# Fitting a nanobody to a tail terminator protein

A glutamine sits in a loop of the tail terminator protein from Alphaproteobacteria, offering an amide that can both donate and accept hydrogen bonds. It belongs to a site made of loops and helix surfaces, and the binder facing that site is a nanobody (VHH).

Target sequence: MPSTRERVLQAVADLLKTALPQAAHSRNEVKPQIIPAGGFVNVDDGDPGEPEVTLNPTTYIFSHEIPVEVAANGTRSLSAEARLDAMLQAIGTAVAADRTLGGLCDYLLVSAATTEPLTAEGAPVSRAALIGITAVYGTPDPLN

Starting nanobody: EVQLVESGGGLVQAGGSLRLSCVASGIPVELHLIAWYRQPPGNERDWVATIVGDFTSYADSVKGRFTVSRDNAKNTLYLQMNSLEPEDTATYYCWDFGNDIWGQGTLVTVSS

Folding the sequences together gives this model.
């Protein structure tokens, strides 16, 4: 059985797959030189950070920062900016609909996106965003 | 081949309602991000609404008046338009994000 940390990371990745079913999804990867037509999403394991500890019973509470990279290319009909925005709105809507990951965490927070152009020789114009998803969860064992 | 076909447009008086359909082939609509856009005469296409899975979102100008829904058995999306205003006059398109495919559009004319 995976640890609580790993189950949270898997649930975040699964939520993003539900929000963006046409995108290429990866974990702990770098974005490709050519962004797929359905877009690209990468979930990085990030940093659980130092937990807060409560007693009776002993519980370790993490505010786990999970970096998510999102990328889209432009097309003849819509710019890379517009297509990236559609992906980010879908993510925001999905998180708002399931802030506890079905009870796996206490809540999720989403940061504002920072965006940048992507330039690759021979590739369509594209754009990427970096967002943060913070998952707050407790576990009796920080390594389980 | 991926195709989207809109229907249900027509002439309606202000305050009236219409339901538009977008029938898809070559893709399962429940697994795609699909959006409604509209193009008023002489203007650019404007985003109206998006559906992906069970998640929907709407432009501010249509919130509370328009509703997107999906019938997976018929592979069809619907746009229910209520309380129509002359400013809603446009050709309405559905669009598949991943394939960048547009339907041919259906014209809605709202008369005062």
């Amino acid at each position: 059985m995976p640890s609580t940390r790993e189950r949270v990371l898997q649930a975040v990745a699964d939520l993003l797959k539900t929000a963006l079913p046409q995108a290429a999804h990866s974990r702990n990867e770098v974005k490709p030189q050519i962004i797929p037509a359905g877009g690209f999403v990468n979930v990085d394991d990030g940093d659980p950070g130092e937990p807060e500890v409560t007693l009776n019973p002993t519980t370790y509470i993490f505010s786990h920062e999970i970096p998510v990279e999102v990328a889209a290319n432009g097309t003849r009909s819509l710019s890379a900016e517009a297509r990236l925005d559609a992906m980010l709105q879908a993510i925001g809507t999905a998180v708002a609909a399931d802030r506890t990951l079905g009870g796996l965490c206490d809540y999720l927070l989403v940061s504002a996106a920072t965006t940048e152009p992507l330039t690759a020789e021979g590739a369509p114009v594209s754009r990427a965003a970096l967002i943060g998803i913070t998952a707050v969860y407790g576990t009796p064992d920080p390594l389980n | 081949e991926v195709q989207l076909v809109e229907s249900g447009g027509g002439l309606v008086q202000a305050g009236g309602s219409l339901r538009l359909s977008c029938v898809a082939s070559g893709i399962p609509v429940e697994l795609h991000l699909i959006a409604w856009y509209r193009q008023p005469p002489g203007n650019e296409r404007d985003w109206v609404a998006t559906i992906v899975g069970d998640f929907t979102s709407y432009a501010d100008s249509v919130k509370g008046r328009f509703t997107v829904s999906r019938d997976n058995a018929k592979n069809t999306l619907y746009l229910q338009m209520n309380s129509l205003e002359p400013e809603d006059t446009a050709t309405y398109y559905c669009w598949d994000f991943g394939n960048d495919i547009w339907g041919q559009g259906t014209l809605v004319t709202v008369s005062s």

Every structure and outcome here comes from comparing computed models, and none is measured. Residues are numbered sequentially along each chain, without an antibody numbering scheme.

The glutamine is Q22. At the start it forms hydrogen bonds with the binder's H32 and L33 in CDR1, the first binding loop, and with D96 and G98 in CDR3. In CDR2, V52 rests on target A19 and P21, with F55 on the neighbouring helices. Binder W95 and F97 meet target R83, while D100 and the framework residue W102 reach target S77. Each variant is compared with the baseline, meaning the best design so far.

## 1. L31N

As a result of L31N, predicted affinity is essentially neither gained nor lost. In CDR1, the binder's leucine only grazes target P21 and Q22, and asparagine does the same. With so little contact, trading a hydrophobic side chain for a polar one probably matters little. The starting design remains the baseline.

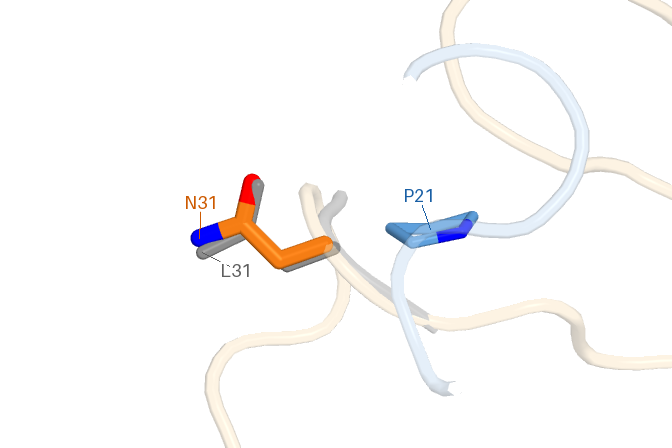
L31N beside target P21, with the old side chain in gray, the new one in orange and the target in blue. The close-ups each come from a single predicted structure, whose polar contacts are dashed; the text follows the consensus of the predictions, so the two can differ.

## 2. F97S+G98V

The effect of F97S+G98V on predicted binding is a large reduction. In the baseline's CDR3, F97 lies against target G38, R83 and M87 and makes a backbone hydrogen bond to R83, while G98 makes one to Q22. The variant cannot be placed reliably on the target. Serine may leave the ring's space empty, and valine may strain a backbone suited to glycine, but their effects cannot be separated. Neither is kept.

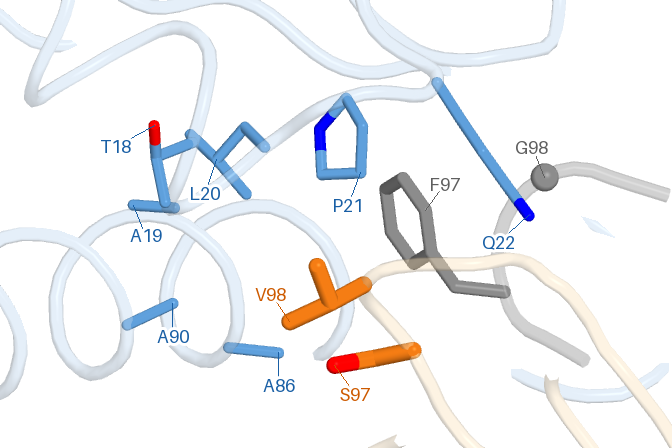
F97S+G98V, with target T18 through Q22, A86 and A90.

## 3. G53N

For G53N, the prediction is improved binding relative to the baseline. The glycine in CDR2 has no steady contact with the target, whereas asparagine forms a hydrogen bond to the backbone of target T18. Its short amide plausibly reaches a polar group that glycine, lacking a side chain, leaves unused. G53N is carried forward.

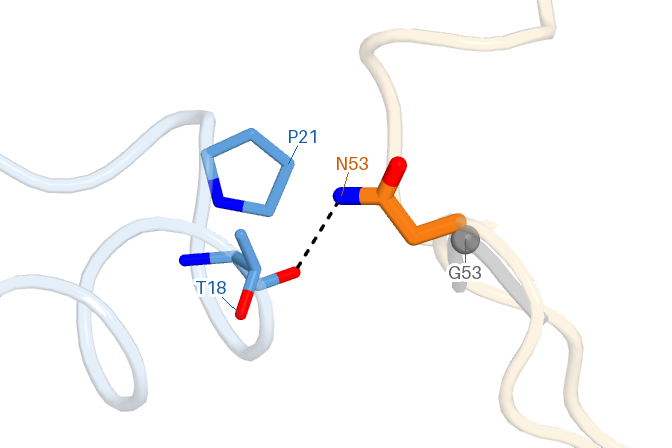
G53N, with target T18 and P21.

## 4. L33S+D96G

The L33S+D96G variant falls far short of the baseline in predicted binding. Both original binder residues hydrogen-bond to target Q22, L33 through the backbone, and the variant has no dependable pose. Glycine removes the carboxylate at position 96. Serine could in principle keep a backbone bond, so any harm it does may come through loop shape. Both swaps are dropped.

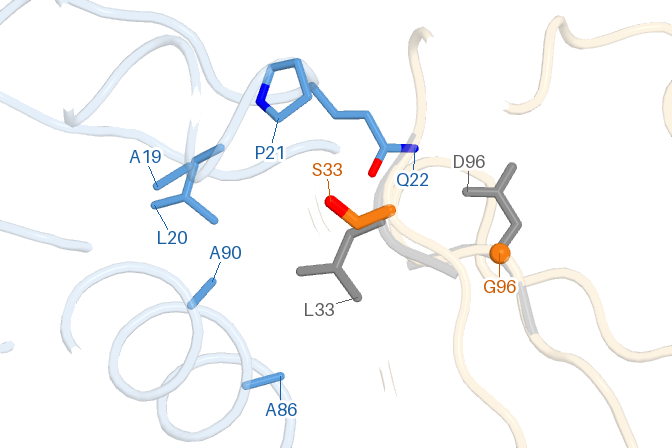
L33S+D96G laid onto the earlier design's pose, with target A19 through Q22, A86 and A90.

## 5. F55N+F97E

Placing F55N+F97E in the binder greatly weakens predicted binding. Binder F55 covers target T18, A19, T93, A94 and A97, and F97 sits against G38, R83 and M87. With both rings replaced, the binder's position becomes uncertain. An amide and a carboxylate are costly to remove from water, which may make them poor substitutes on these largely nonpolar surfaces. The baseline stands.

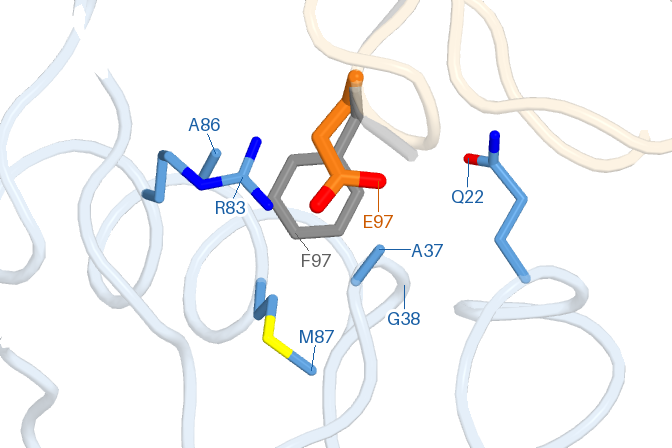
F97E laid onto the earlier design's pose, with target residues including G38, R83 and M87.

## 6. F55L+G98K

With F55L+G98K, predicted affinity is gained. In CDR2, leucine keeps only target A94 from the patch that phenylalanine covers. In CDR3, G98 merely skims target Q22, A37 and G38 in this baseline, whereas lysine lies firmly against them. Binder H32 and D96 lose their hydrogen bonds to Q22.

Lysine's long chain may add enough contact to outweigh these losses, although neither swap is tested alone. Both join G53N in the baseline.

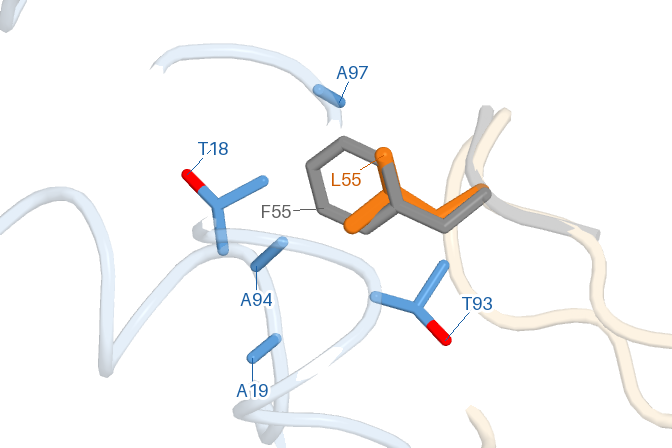
F55L, with target T18, A19, T93, A94 and A97.

## 7. L33G+V52A

Judged against the baseline, L33G+V52A brings a steep reduction in predicted binding. Binder L33 now only brushes target L20, A86 and A90, while V52 presses on A19 and P21. No trustworthy arrangement emerges for the variant. Both swaps remove hydrophobic bulk, which could hollow out the interface or loosen the binder's own loops. Neither is retained.

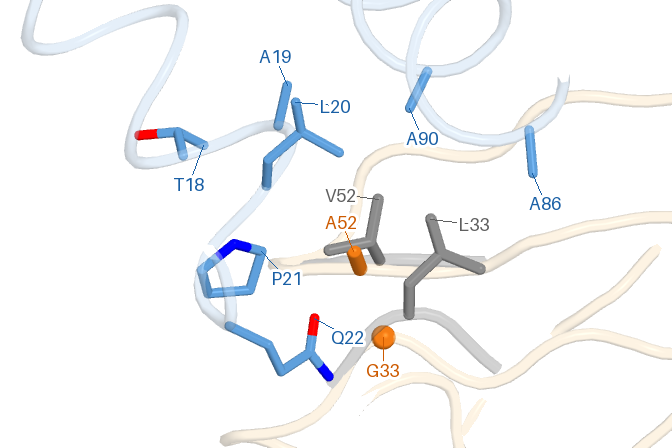
L33G+V52A, with target T18 through Q22, A86 and A90.

## 8. D100N

For D100N, the computed verdict is much weaker binding. In CDR3, D100 hydrogen-bonds to target T75 and S77 and rests against T75. Asparagine is almost the same size, yet the variant cannot be positioned with confidence. The swap removes a charge and replaces an acceptor oxygen with a donor group, suggesting that this hydroxyl-bearing loop prefers a carboxylate. D100 stays.

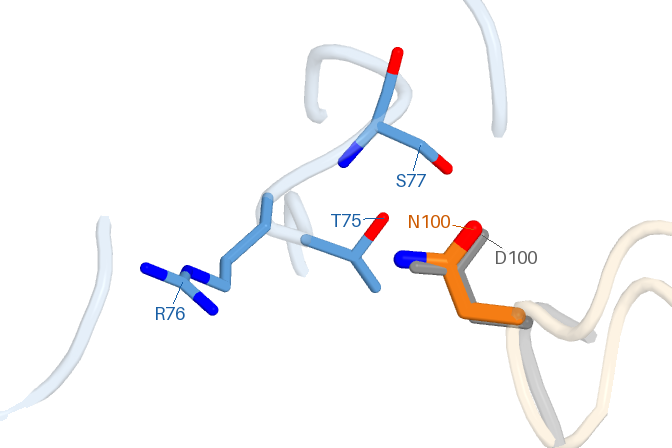
D100N laid onto the earlier design's pose, with target T75, R76 and S77.

## 9. L31T+L55E

The L31T+L55E variant underperforms the baseline by a wide margin in modelled binding. Binder T31 gains a hydrogen bond to target Q22, which leucine only grazes. E55 leans on target T93 where L55 meets A94, and binder W47 picks up contact with target Q89.

These added contacts do not explain the loss. One possibility is the cost of putting a charge beside an alanine-rich surface. The baseline is unchanged.

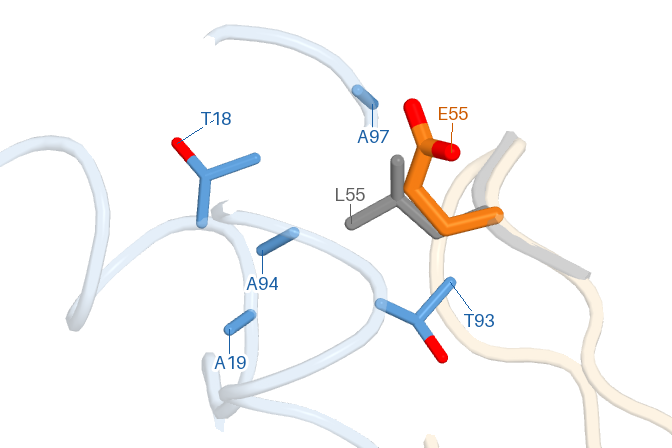
L55E, with target T18, A19, T93, A94 and A97.

## 10. L31P+W95P

Introducing L31P+W95P sharply weakens predicted binding. Binder L31 has little contact to lose, but W95, at the base of CDR3, lies against target L78 and R83. The variant's placement is unresolved. Proline removes the broad indole surface at position 95 and restricts the backbone at both positions, so lost packing and distorted loops are both plausible causes. The pair is discarded.

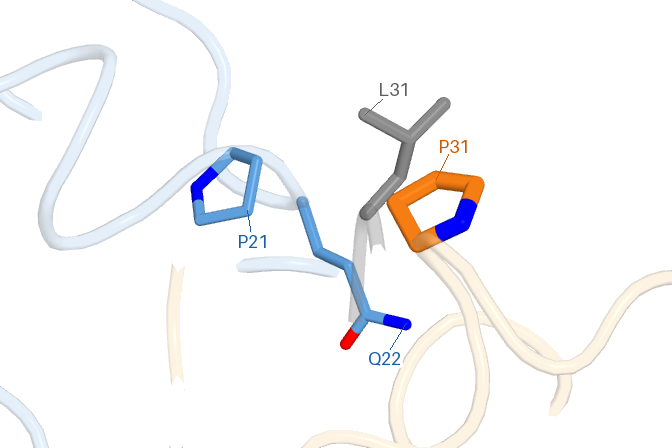
L31P, with target P21 and Q22.

## 11. L55I+D100G

As a result of L55I+D100G, much predicted affinity is lost. The baseline's L55 touches target A94, and D100 bonds to T75 and S77. The variant gives no reliable pose for comparison. Glycine cannot supply those side-chain bonds, which fits the sensitivity seen with D100N, though isoleucine's different branching may also contribute. Neither swap goes forward.

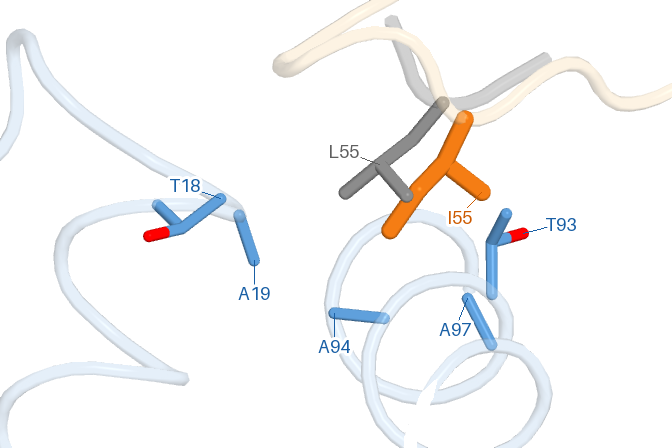
L55I laid onto the earlier design's pose, with target T18, A19, T93, A94 and A97.

## 12. L31M+N53D

The effect of L31M+N53D is a large drop in computed binding. The pose shifts: binder residue 53 leaves target T18, hydrogen-bonds to the loop from T75 to S77, and forms a salt bridge with R76. Residue 31 moves from the edge of target P21 and Q22 to the edge of L78. Meanwhile, binder K98 loses its packing against A37 and G38, and W102 loses L78.

An attractive new salt bridge can therefore accompany a poorer overall fit. The baseline holds.

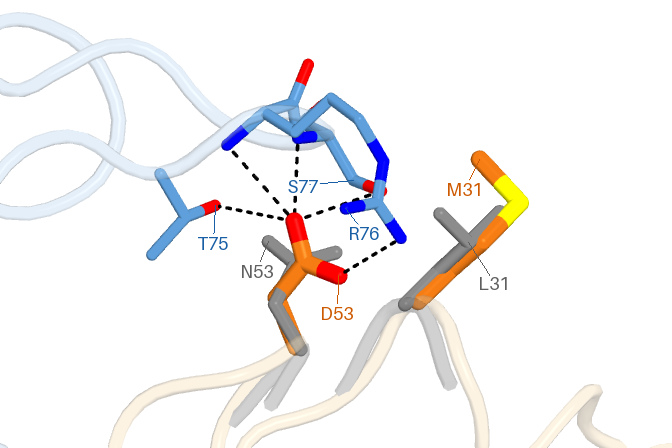
L31M+N53D with the old binder laid onto the new pose, beside target T75, R76 and S77.

## 13. L55W+D100E

For L55W+D100E, binding is predicted to be far weaker than the baseline's. The model settles on no convincing complex, so the fate of the contacts with target A94, T75 and S77 is unknown. Tryptophan may crowd the helices at binder position 55. Glutamate keeps the charge at position 100, but its extra methylene may carry the carboxylate past its partners. Both are set aside.

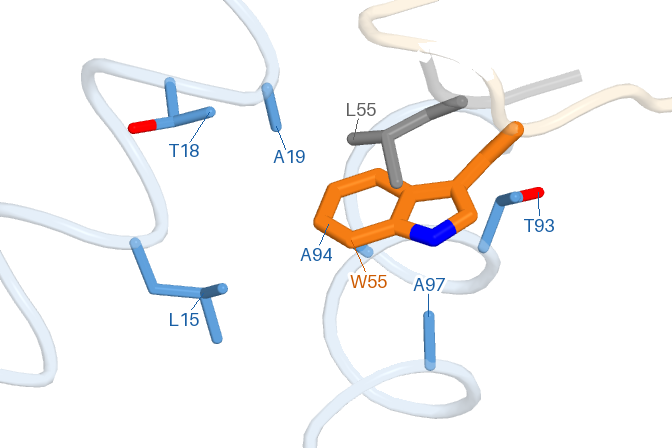
L55W, with target L15, T18, A19, T93, A94 and A97.

## 14. F97P+D100E

The F97P+D100E variant trails far behind the baseline in expected binding. Both swaps fall in CDR3, and the resulting pose is uncertain. Proline removes the ring that meets target G38, R83 and M87 and could disturb the backbone bond to R83. Glutamate again lengthens the side chain facing T75 and S77, but its share of the loss is not isolated. The baseline keeps F97 and D100.

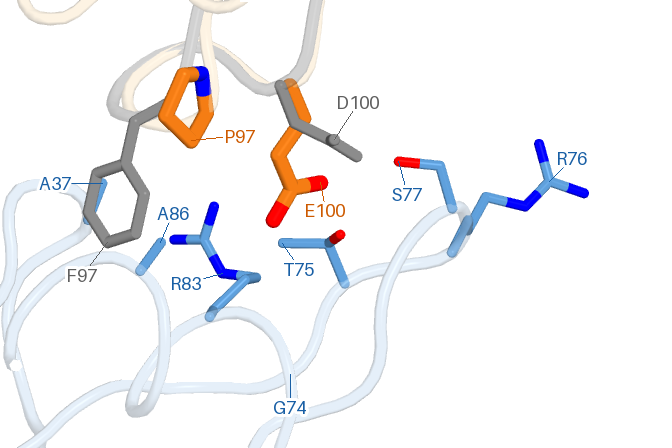
F97P+D100E laid onto the earlier design's pose, with target residues including T75, S77 and R83.

## 15. L31M+L33I

Putting L31M+L33I into the binder severely weakens modelled binding. Both CDR1 leucines make only glancing contact, L31 with target P21 and Q22, and L33 with L20, A86 and A90. The variant has no well-defined placement, and such light contacts do not account for so large an effect. Neither swap is adopted.

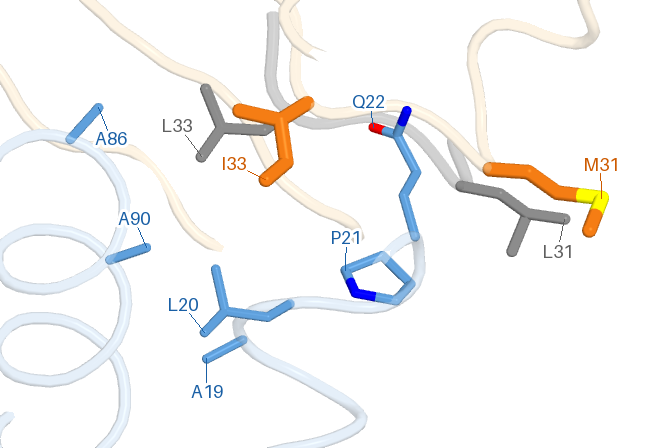
L31M+L33I, with target A19 through Q22, A86 and A90.

## 16. L33I

With L33I alone, predicted affinity is again largely lost. The pose is again unreliable, so this swap is damaging even without L31M. Leucine's faint contact with target L20, A86 and A90 offers little explanation. Isoleucine branches closer to the backbone, and leucine's particular shape may support the binding loops, an idea also consistent with the serine and glycine variants. L33 stays.

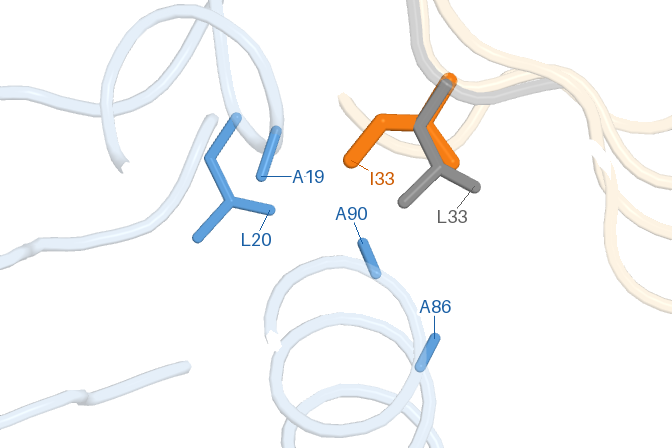
L33I, with target A19, L20, A86 and A90.

## 17. L31N+S57L

Judged against the baseline, the effect of L31N+S57L on predicted binding is an improvement. Binder N31 now sits against target P21 and makes a backbone hydrogen bond to Q22, both of which leucine only skims. In CDR2, S57 hardly reaches target T93, whereas leucine lies across Q89 and T93. Binder L55 also gains contact with A19 and T93.

The longer side chain at position 57 plausibly extends the hydrophobic cover along the helix. L31N alone is about neutral in variant 1, but its background and contacts differ here, so the credit belongs to the pair. Both enter the baseline.

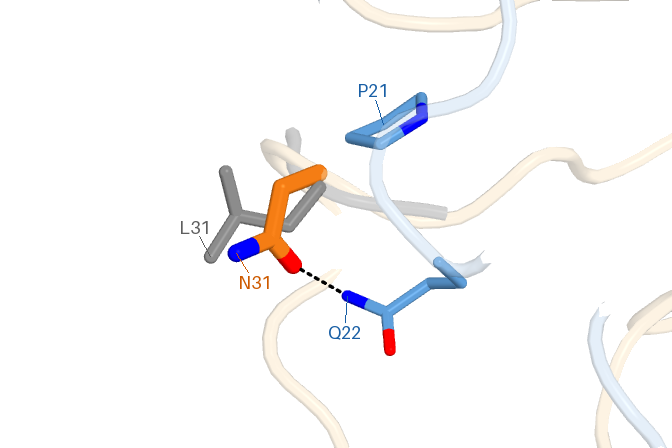
L31N, with target P21 and Q22.

## 18. N53Y

For N53Y, the prediction is greatly weakened binding. Binder N53 nestles against target T18 and hydrogen-bonds to its backbone, while the tyrosine variant finds no credible pose. The ring is probably too bulky for this spot, with its hydroxyl too far out to replace the amide. N53 is kept.

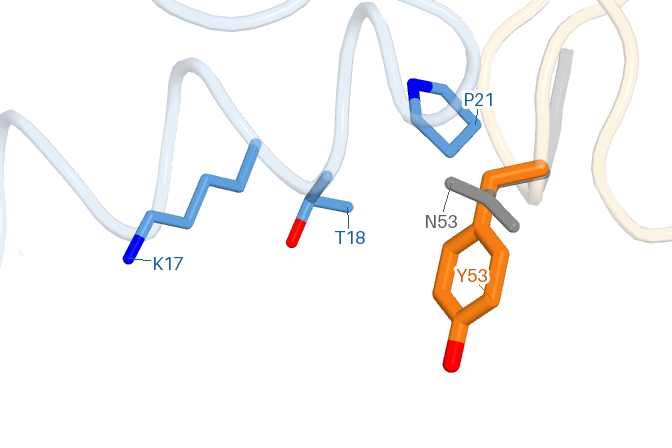
N53Y, with target K17, T18 and P21.

## What this target wants from a binder

The best design overall is variant 17, which carries L31N+G53N+F55L+S57L+G98K. Its predicted binding is far better than the starting design's, and its interface is modelled with confidence.

Final sequence: EVQLVESGGGLVQAGGSLRLSCVASGIPVENHLIAWYRQPPGNERDWVATIVNDLTLYADSVKGRFTVSRDNAKNTLYLQMNSLEPEDTATYYCWDFKNDIWGQGTLVTVSS

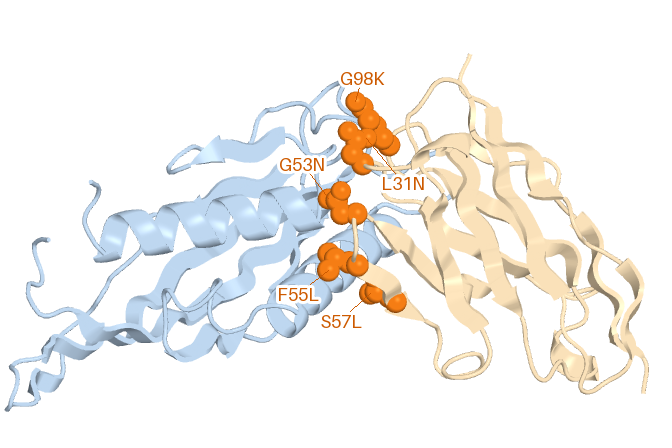
The whole final complex, with the target in pale blue, the binder in pale orange and the side chains that differ from the start as orange spheres.

Around CDR3, the predictions favor keeping the aromatic residues: W95 against target L78 and R83, F97 against G38, R83 and M87, and framework W102 against S77 and L78. They also favor aspartate at position 100, whose short carboxylate meets target T75 and S77.

In CDR2, they favor a compact amide at position 53 for the backbone of target T18. Around it, hydrophobic V52, L55 and L57 cover target A19, P21, Q89, T93 and A94. Target Q22 is met by binder N31, H32 and K98, with the lysine now hydrogen-bonding to it while also reaching A37 and G38. Support for N31, L55, L57 and K98 comes from paired swaps, so their individual worth is less certain.

The clearest things to avoid, according to the predictions, are neutralizing D100, putting a large ring at position 53 and replacing L33, even with its isomer. Paired swaps also argue, less directly, against acidic residues at positions 53 and 55, prolines in the binding loops and removal of the CDR3 aromatics.